Designing a minibinder against a thioredoxin family protein

How does a small helical protein grip a surface that mixes nonpolar side chains, acidic groups and exposed loop backbone? That is the problem at this site on a thioredoxin family protein. Covering nonpolar atoms is generally favorable, but a polar group that gives up its water needs a suitably placed partner in return. All structures and binding effects described here are computed predictions, and none is an experimental finding.

The target sequence is: MIKIEVVGTESEEQQDMLRNVHHAIHELKLEAEVDEITDVNEIADRFGMVVTPAIFVNGKLKCQGHIIDVEKIKECLKEVK

The starting binder, 64 residues long, is: NNPFENLTPGEEAAIRALARRYFEELIRENGIKLAKDEDVMFERTYPFYKAYIIKQLEREAAQQ

The two are predicted to dock like this:
């Protein structure tokens, strides 16, 4: 099971990123757990200095600072081994 | 009292400047293309940077 963490404050960018992640999972028919991490203290403790919105897949940072489209997310998910 | 609980305007400005420096360095070093204007994206990211910097300061104070 792939663990995906979408990290950032509530914003239009964050919501767009969440939608794209869910869409990519659905298109790839993956078994994945998606968590949204919005708590400022949790982000500071667990993720440190990242540019939000950020995506972590199985604990590895894959993207930060911009919205990536569904196709790019699918590529990132296929790279997980 | 936790010395970082109630920041003065000067302390806040110093932390914000440090956070902005880190933000700009991360963007440059990682080639990040921001979704919106840099000032907008900084303000959205700043709460996490502020919390991180404060936690580091608290950690340093506890060590000494």
């Amino acid at each position: 099971m792939i663990k995906i963490e979408v990290v950032g404050t509530e914003s239009e960018e964050q919501q767009d990123m969440l939608r794209n992640v869910h869409h990519a999972i659905h298109e790839l028919k993956l078994e994945a757990e998606v968590d949204e991490i919005t708590d400022v203290n949790e982000i500071a403790d667990r993720f440190g200095m990242v540019v939000t919105p950020a995506i972590f897949v199985n604990g590895k940072l894959k993207c930060q600072g911009h919205i990536i489209d569904v196709e790019k997310i699918k590529e990132c998910l296929k790279e997980v081994k | 009292n936790n010395p970082f609980e109630n920041l003065t305007p000067g302390e806040e400005a110093a932390i914000r400047a440090l956070a902005r420096r880190y933000f700009e360095e991360l963007i440059r070093e990682n080639g990040i293309k921001l979704a919106k204007d840099e000032d907008v994206m900084f303000e959205r990211t700043y709460p996490f940077y502020k919390a991180y910097i404060i936690k580091q300061l608290e950690r340093e104070a506890a060590q000494q």

Each mutant is made from the working design, meaning the best binder so far, and is compared with it. Mutations are always in the binder, and the target's residues are identified as such.

1. Does Lys55 to Gly cost us anything in binding to the target? No, predicted binding holds. Lys55, in the binder's second helix, lies against target Asn41, Ala44 and Asp45 and forms a salt bridge with the aspartate. Glycine keeps no lasting contact, which suggests that these interactions add little overall. The working design keeps Lys55.

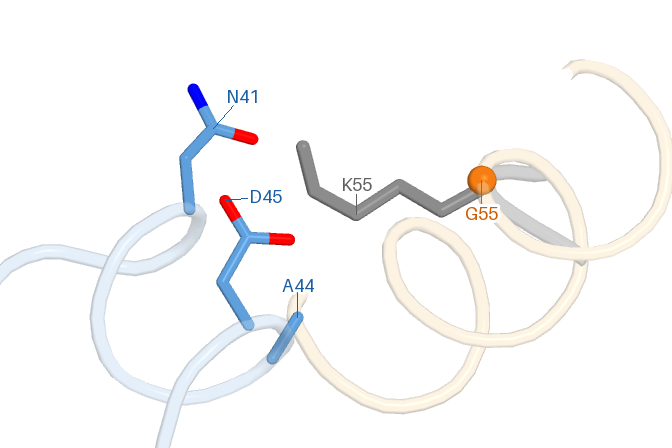
Lys55 to Gly, with the old side chain in gray, the new residue in orange, and target Asn41, Ala44 and Asp45 in blue. In every panel, a dashed line is a polar contact in that particular model; a bond that most other predictions lack is treated as absent in the text.

2. If Phe48 to Ile goes into the binder, is the complex more or less stable? More stable, by prediction. In the second helix, phenylalanine touches target Gly8, Thr9, Val40, Ile43 and Thr52. Isoleucine keeps only target Thr9 and Ile43, while binder Ala35 gains contact with target Ile67. These contacts do not readily explain the improvement. Ile48 is carried forward.

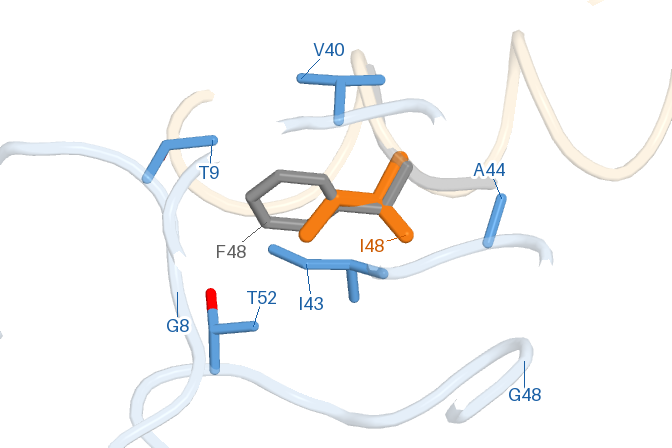
Phe48 to Ile among target residues including Thr9, Val40, Ile43 and Thr52.

3. What does Tyr22 to Leu do to affinity for the target? It leaves predicted affinity about the same. Either side chain reaches from the first helix to target Met49, so an aliphatic group seems to serve as well as a ring against this flexible, nonpolar partner. Tyr22 stays.

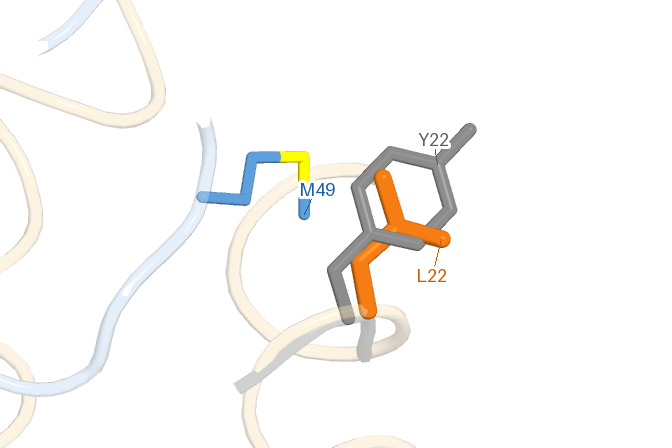
Tyr22 to Leu beside target Met49.

4. Does Lys33 to Phe cost any binding? There is no appreciable cost in the model. This loop residue hydrogen-bonds to target His66 through its own backbone before and after, which probably explains why so different a side chain is tolerated. Binder Ile48 also picks up target Val40. The mutation is not kept.

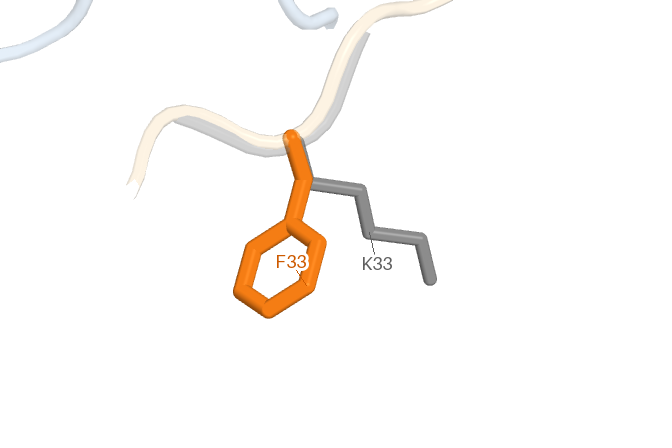
Lys33 to Phe, with no target residue near enough to be drawn.

5. With Arg44 to Gln in the binder, is the complex more or less stable? It is predicted to be about equally stable. This second-helix position trades a salt bridge with target Glu13 for a hydrogen bond, loses contact with target Ser11 and keeps its backbone bond to target Thr9. A neutral polar group appears sufficient, but the working design is unchanged.

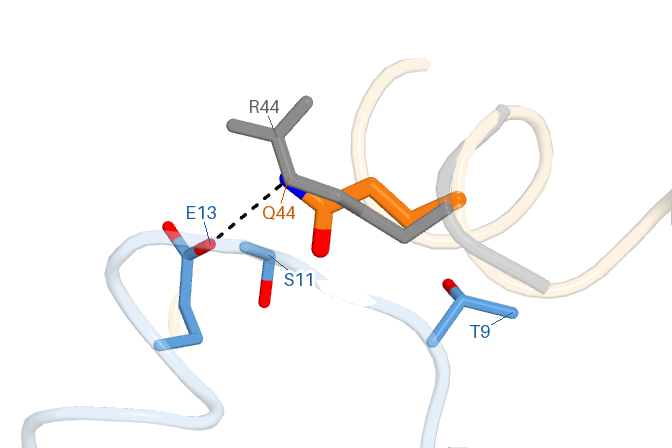
Arg44 to Gln with target Thr9, Ser11 and Glu13.

6. What does Ala35 to Gln do to affinity? It raises predicted affinity. Alanine, in the binder's loop, already pairs backbone to backbone with target Gly65 and touches target His66 and Ile67. Glutamine retains all this, reaches target Glu13 and hydrogen-bonds to the backbone of target Ile67. Elsewhere, binder Tyr49 gains a bond to the backbone of target Met49, while binder Leu26 and Ile32 lose some packing. An amide long enough to satisfy exposed backbone plausibly accounts for the gain. Gln35 joins the working design.

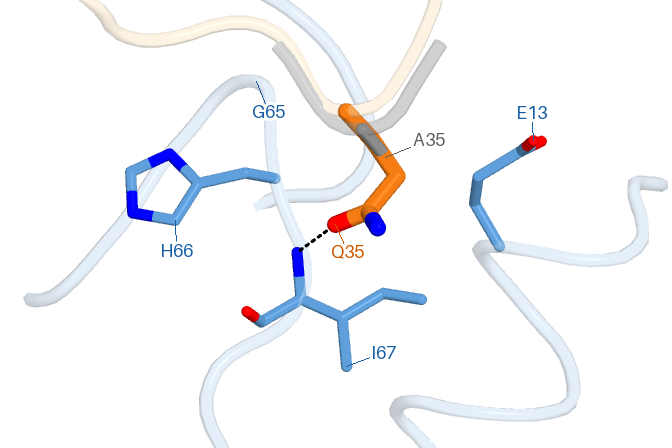
Ala35 to Gln with target Glu13, Gly65, His66 and Ile67.

7. Does Gln35 to Ser cost us any binding? Yes, predicted binding weakens. Serine hydrogen-bonds to target Glu13 and preserves the pairing with target Gly65, but it loses target Ile67 altogether. Binder Lys36 also gives up salt bridges to target Glu12 and Glu13. Serine is probably too short to stand in for the amide, and Gln35 stays.

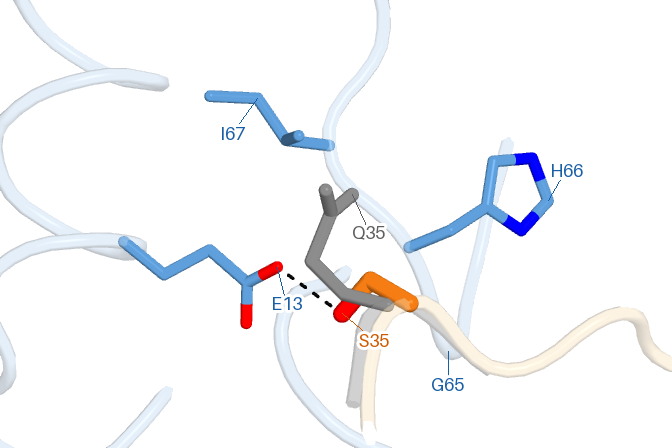
Gln35 to Ser with target Glu13, Gly65, His66 and Ile67.

8. Would Ile32 to Val make the complex more or less stable? Its computed stability is about the same. Shortening this loop side chain removes contact with target Val51 and preserves contact with target Gln64. Some polar interactions elsewhere also disappear, including the bond from binder Thr45 to target Thr52, without an evident penalty. Ile32 is retained.

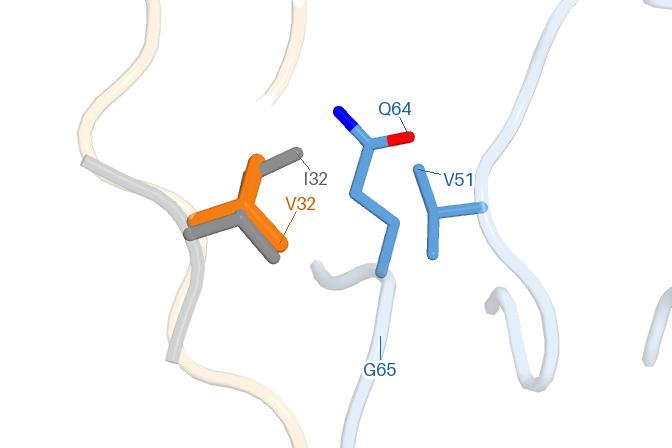
Ile32 to Val near target Val51, Gln64 and Gly65.

9. What does Tyr22 to Leu do to affinity now that the binder carries Gln35? It leaves modelled affinity essentially unchanged. Leucine again rests against target Met49, while binder Leu26 shifts from target Met49 to target Val51. This nonpolar patch seems to accept alternative packing arrangements. The working design keeps Tyr22.

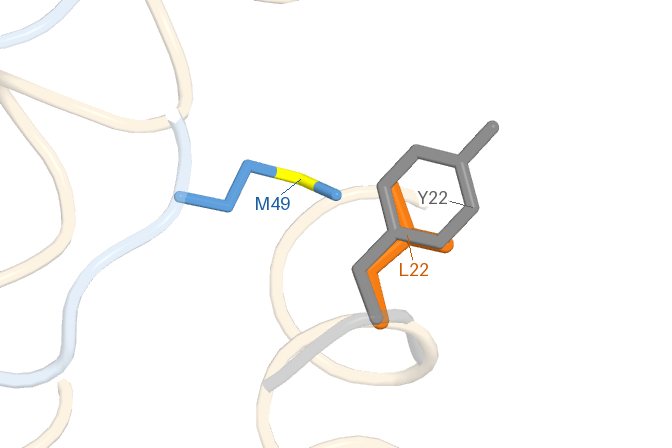
Tyr22 to Leu next to target Met49.

10. Does Thr45 to Asn cost anything in binding? No, the mutant gains predicted binding. Threonine, in the second helix, hydrogen-bonds to target Thr52. Asparagine does too, but it also settles against that residue and bonds to its backbone. Binder Ile48 moves from target Thr9 toward target Ala44, and binder Lys36 and Arg44 lose polar contacts with target Glu12 and Thr9, respectively. The added bond to the backbone may outweigh those losses. Asn45 is carried forward.

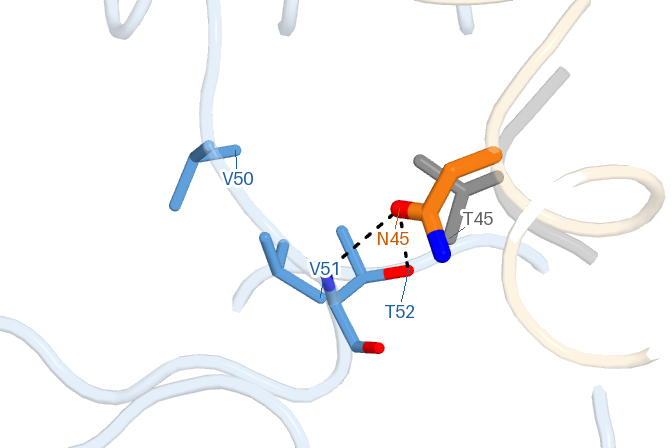
Thr45 to Asn alongside target Val50, Val51 and Thr52.

11. If Arg44 to Asn goes in, is the complex more or less stable? About equally stable, the model says. The salt bridge to target Glu13 disappears, and the shorter asparagine only grazes target Thr9. Together with the glutamine mutant at this position, this suggests that the charge is dispensable. Arg44 remains.

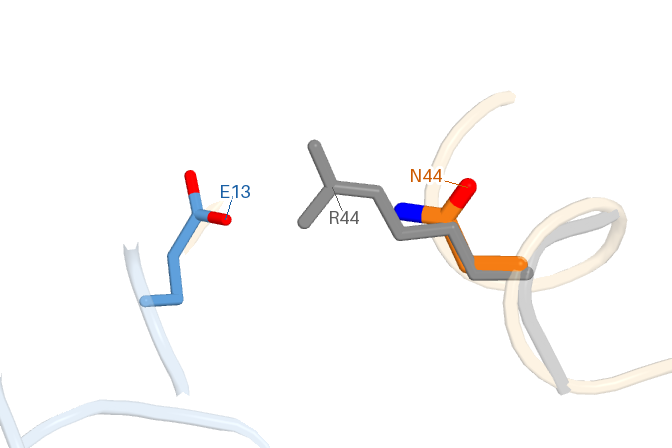
Arg44 to Asn near target Glu13.

12. What does Asn45 to Asp do to affinity? Expected affinity hardly moves. Aspartate preserves the packing and hydrogen bonding with target Thr52, including the bond to its backbone. The two side chains share a similar shape and an oxygen that accepts hydrogen bonds, which may matter more here than charge. Asn45 stays.

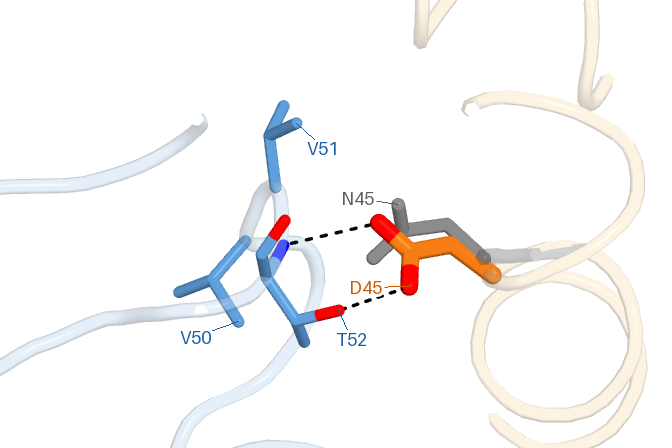
Asn45 to Asp alongside target Val50, Val51 and Thr52.

13. Does Ile48 to Trp cost us any binding? No, computed binding holds. Tryptophan keeps isoleucine's contacts with target Val40, Ile43 and Ala44, adds target Thr9 and Thr52, and hydrogen-bonds to the backbone of target Val50. The broader contact brings no clear advantage. Since a large ring fits, size alone is unlikely to explain why isoleucine outperforms phenylalanine. Ile48 is retained.

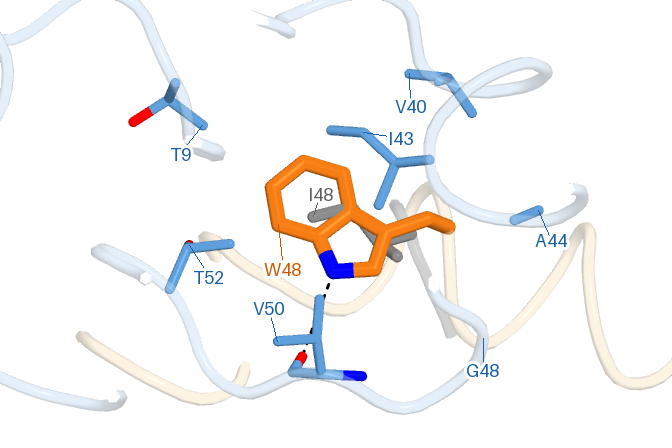
Ile48 to Trp among target residues including Val40, Ile43, Ala44 and Val50.

14. Would Tyr49 to His leave the complex more or less stable? It is predicted to be more stable. From the second helix, both rings touch target Met49 and hydrogen-bond to the backbone of target Val50, but histidine drops tyrosine's packing against that valine. The smaller ring might make the bond with less strain, though the contacts alone do not explain the gain. His49 enters the working design.

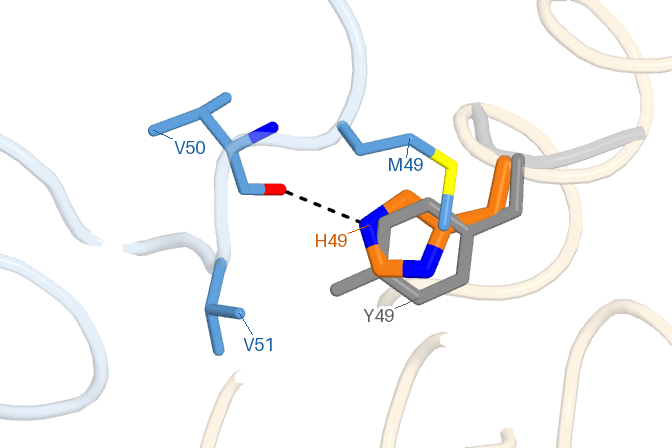
Tyr49 to His with target Met49, Val50 and Val51.

15. What does Lys55 to Ile do to affinity? It leaves predicted affinity much as it is. Isoleucine still lies against target Ala44 and Asp45 but cannot form the salt bridge. As with glycine, the loss seems unimportant, perhaps because water competes well for these charges. Lys55 stays.

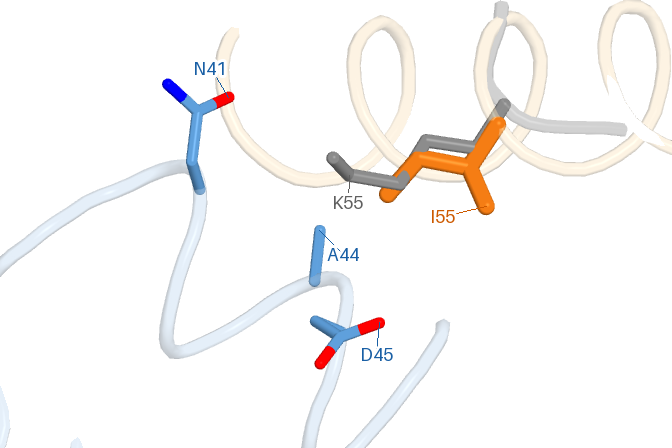
Lys55 to Ile with target Asn41, Ala44 and Asp45.

16. Does Gln35 to Arg cost anything in binding? Yes, modelled binding falls. Arginine keeps the surrounding packing and forms a salt bridge with target Glu13, but the bond to the backbone of target Ile67 is gone. Binder Lys36 also loses its own bridge to that glutamate, so the new charge pair may merely replace an existing one. The working design keeps Gln35.

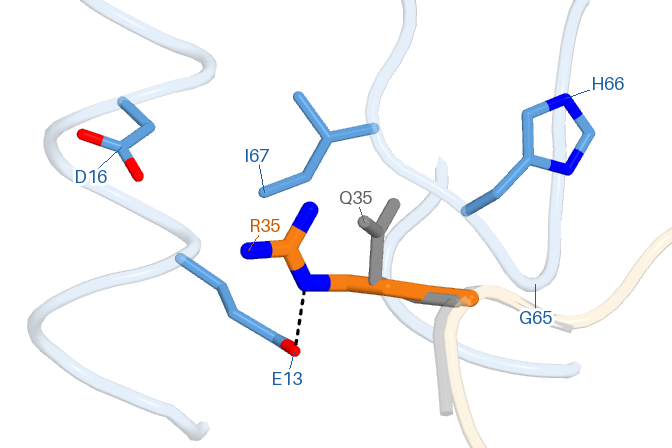
Gln35 to Arg with target Glu13, Asp16, Gly65, His66 and Ile67.

17. With Tyr52 to Trp, is the complex more or less stable? About equally stable in the prediction. Either ring extends from the second helix over target Gly48 and Met49. The larger one finds no new partner, so tyrosine probably covers the available surface already. Tyr52 remains.

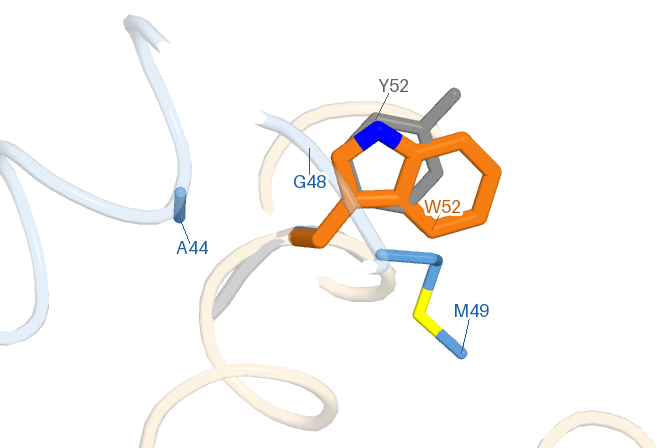
Tyr52 to Trp near target Ala44, Gly48 and Met49.

18. What does Gln35 to Lys do to affinity? It lowers predicted affinity sharply. Lysine still touches target Glu13, His66 and Ile67 and keeps the backbone pairing with target Gly65. However, it loses the bond to the backbone of target Ile67 and gains no salt bridge, while binder Ile48 loses target Ala44. A poorly compensated charge may add to the penalty, whose size the contacts do not fully explain. Gln35 stays.

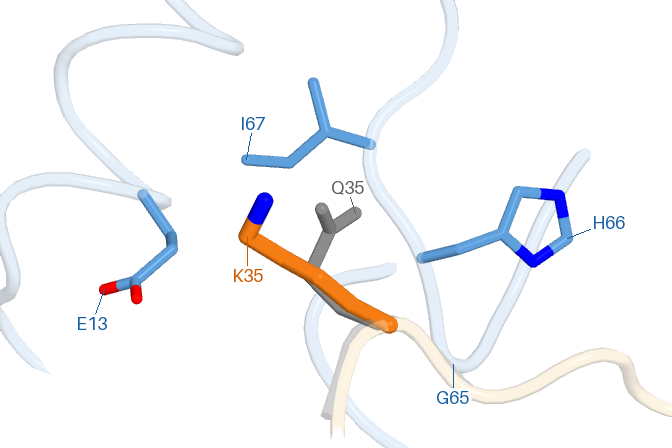
Gln35 to Lys with target Glu13, Gly65, His66 and Ile67.

19. Does Gln35 to Ser cost binding now that the binder has Asn45 and His49? Yes, predicted binding drops again. Serine bonds to target Glu13 but lets go of target Ile67. This time binder Lys36 loses no salt bridge, which points to the missing interaction with target Ile67 as the likelier shared cause. Gln35 is retained.

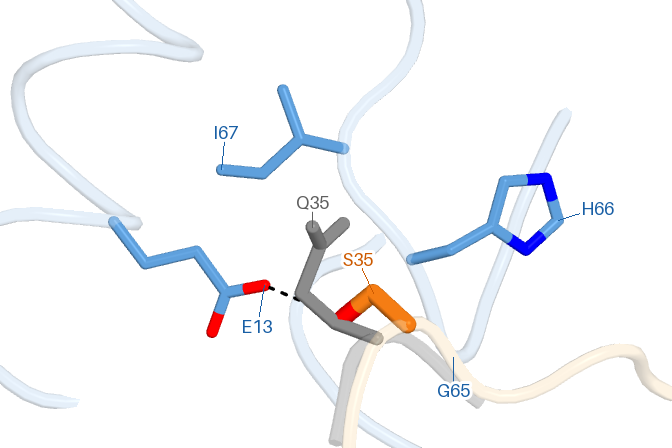
Gln35 to Ser beside target Glu13, Gly65, His66 and Ile67.

The best design overall combines Ala35 to Gln, Thr45 to Asn, Phe48 to Ile and Tyr49 to His. It is predicted to bind far better than the starting binder, and its interface is modelled with confidence.

Its sequence is: NNPFENLTPGEEAAIRALARRYFEELIRENGIKLQKDEDVMFERNYPIHKAYIIKQLEREAAQQ

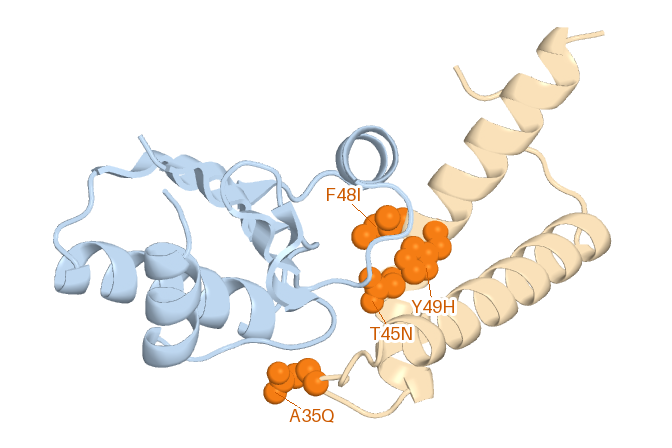
The whole final complex, with the target in pale blue, the binder in pale orange and the side chains that differ from the start as orange spheres.

The predictions favor a binder that offers hydrogen-bond partners to the target's loop backbone. Binder position 35 does best with glutamine, which reaches the backbone of target Ile67 while its own backbone pairs with target Gly65. Position 45 favors asparagine or aspartate against target Thr52, and position 49 favors histidine over tyrosine beside target Met49 and Val50.

Nonpolar packing surrounds these bonds. Binder position 48 suits isoleucine or tryptophan against target Val40, Ile43 and Ala44. Target Met49 accepts tyrosine or leucine at binder position 22 and tyrosine or tryptophan at 52, while binder Phe23, Leu26 and Ile32 cover target Val51.

The predictions argue against phenylalanine at binder position 48, threonine at 45, and short or positively charged side chains at 35, especially lysine. They give little reason to protect the salt bridges from binder positions 44 and 55, or to enlarge a side chain simply to touch more of the target.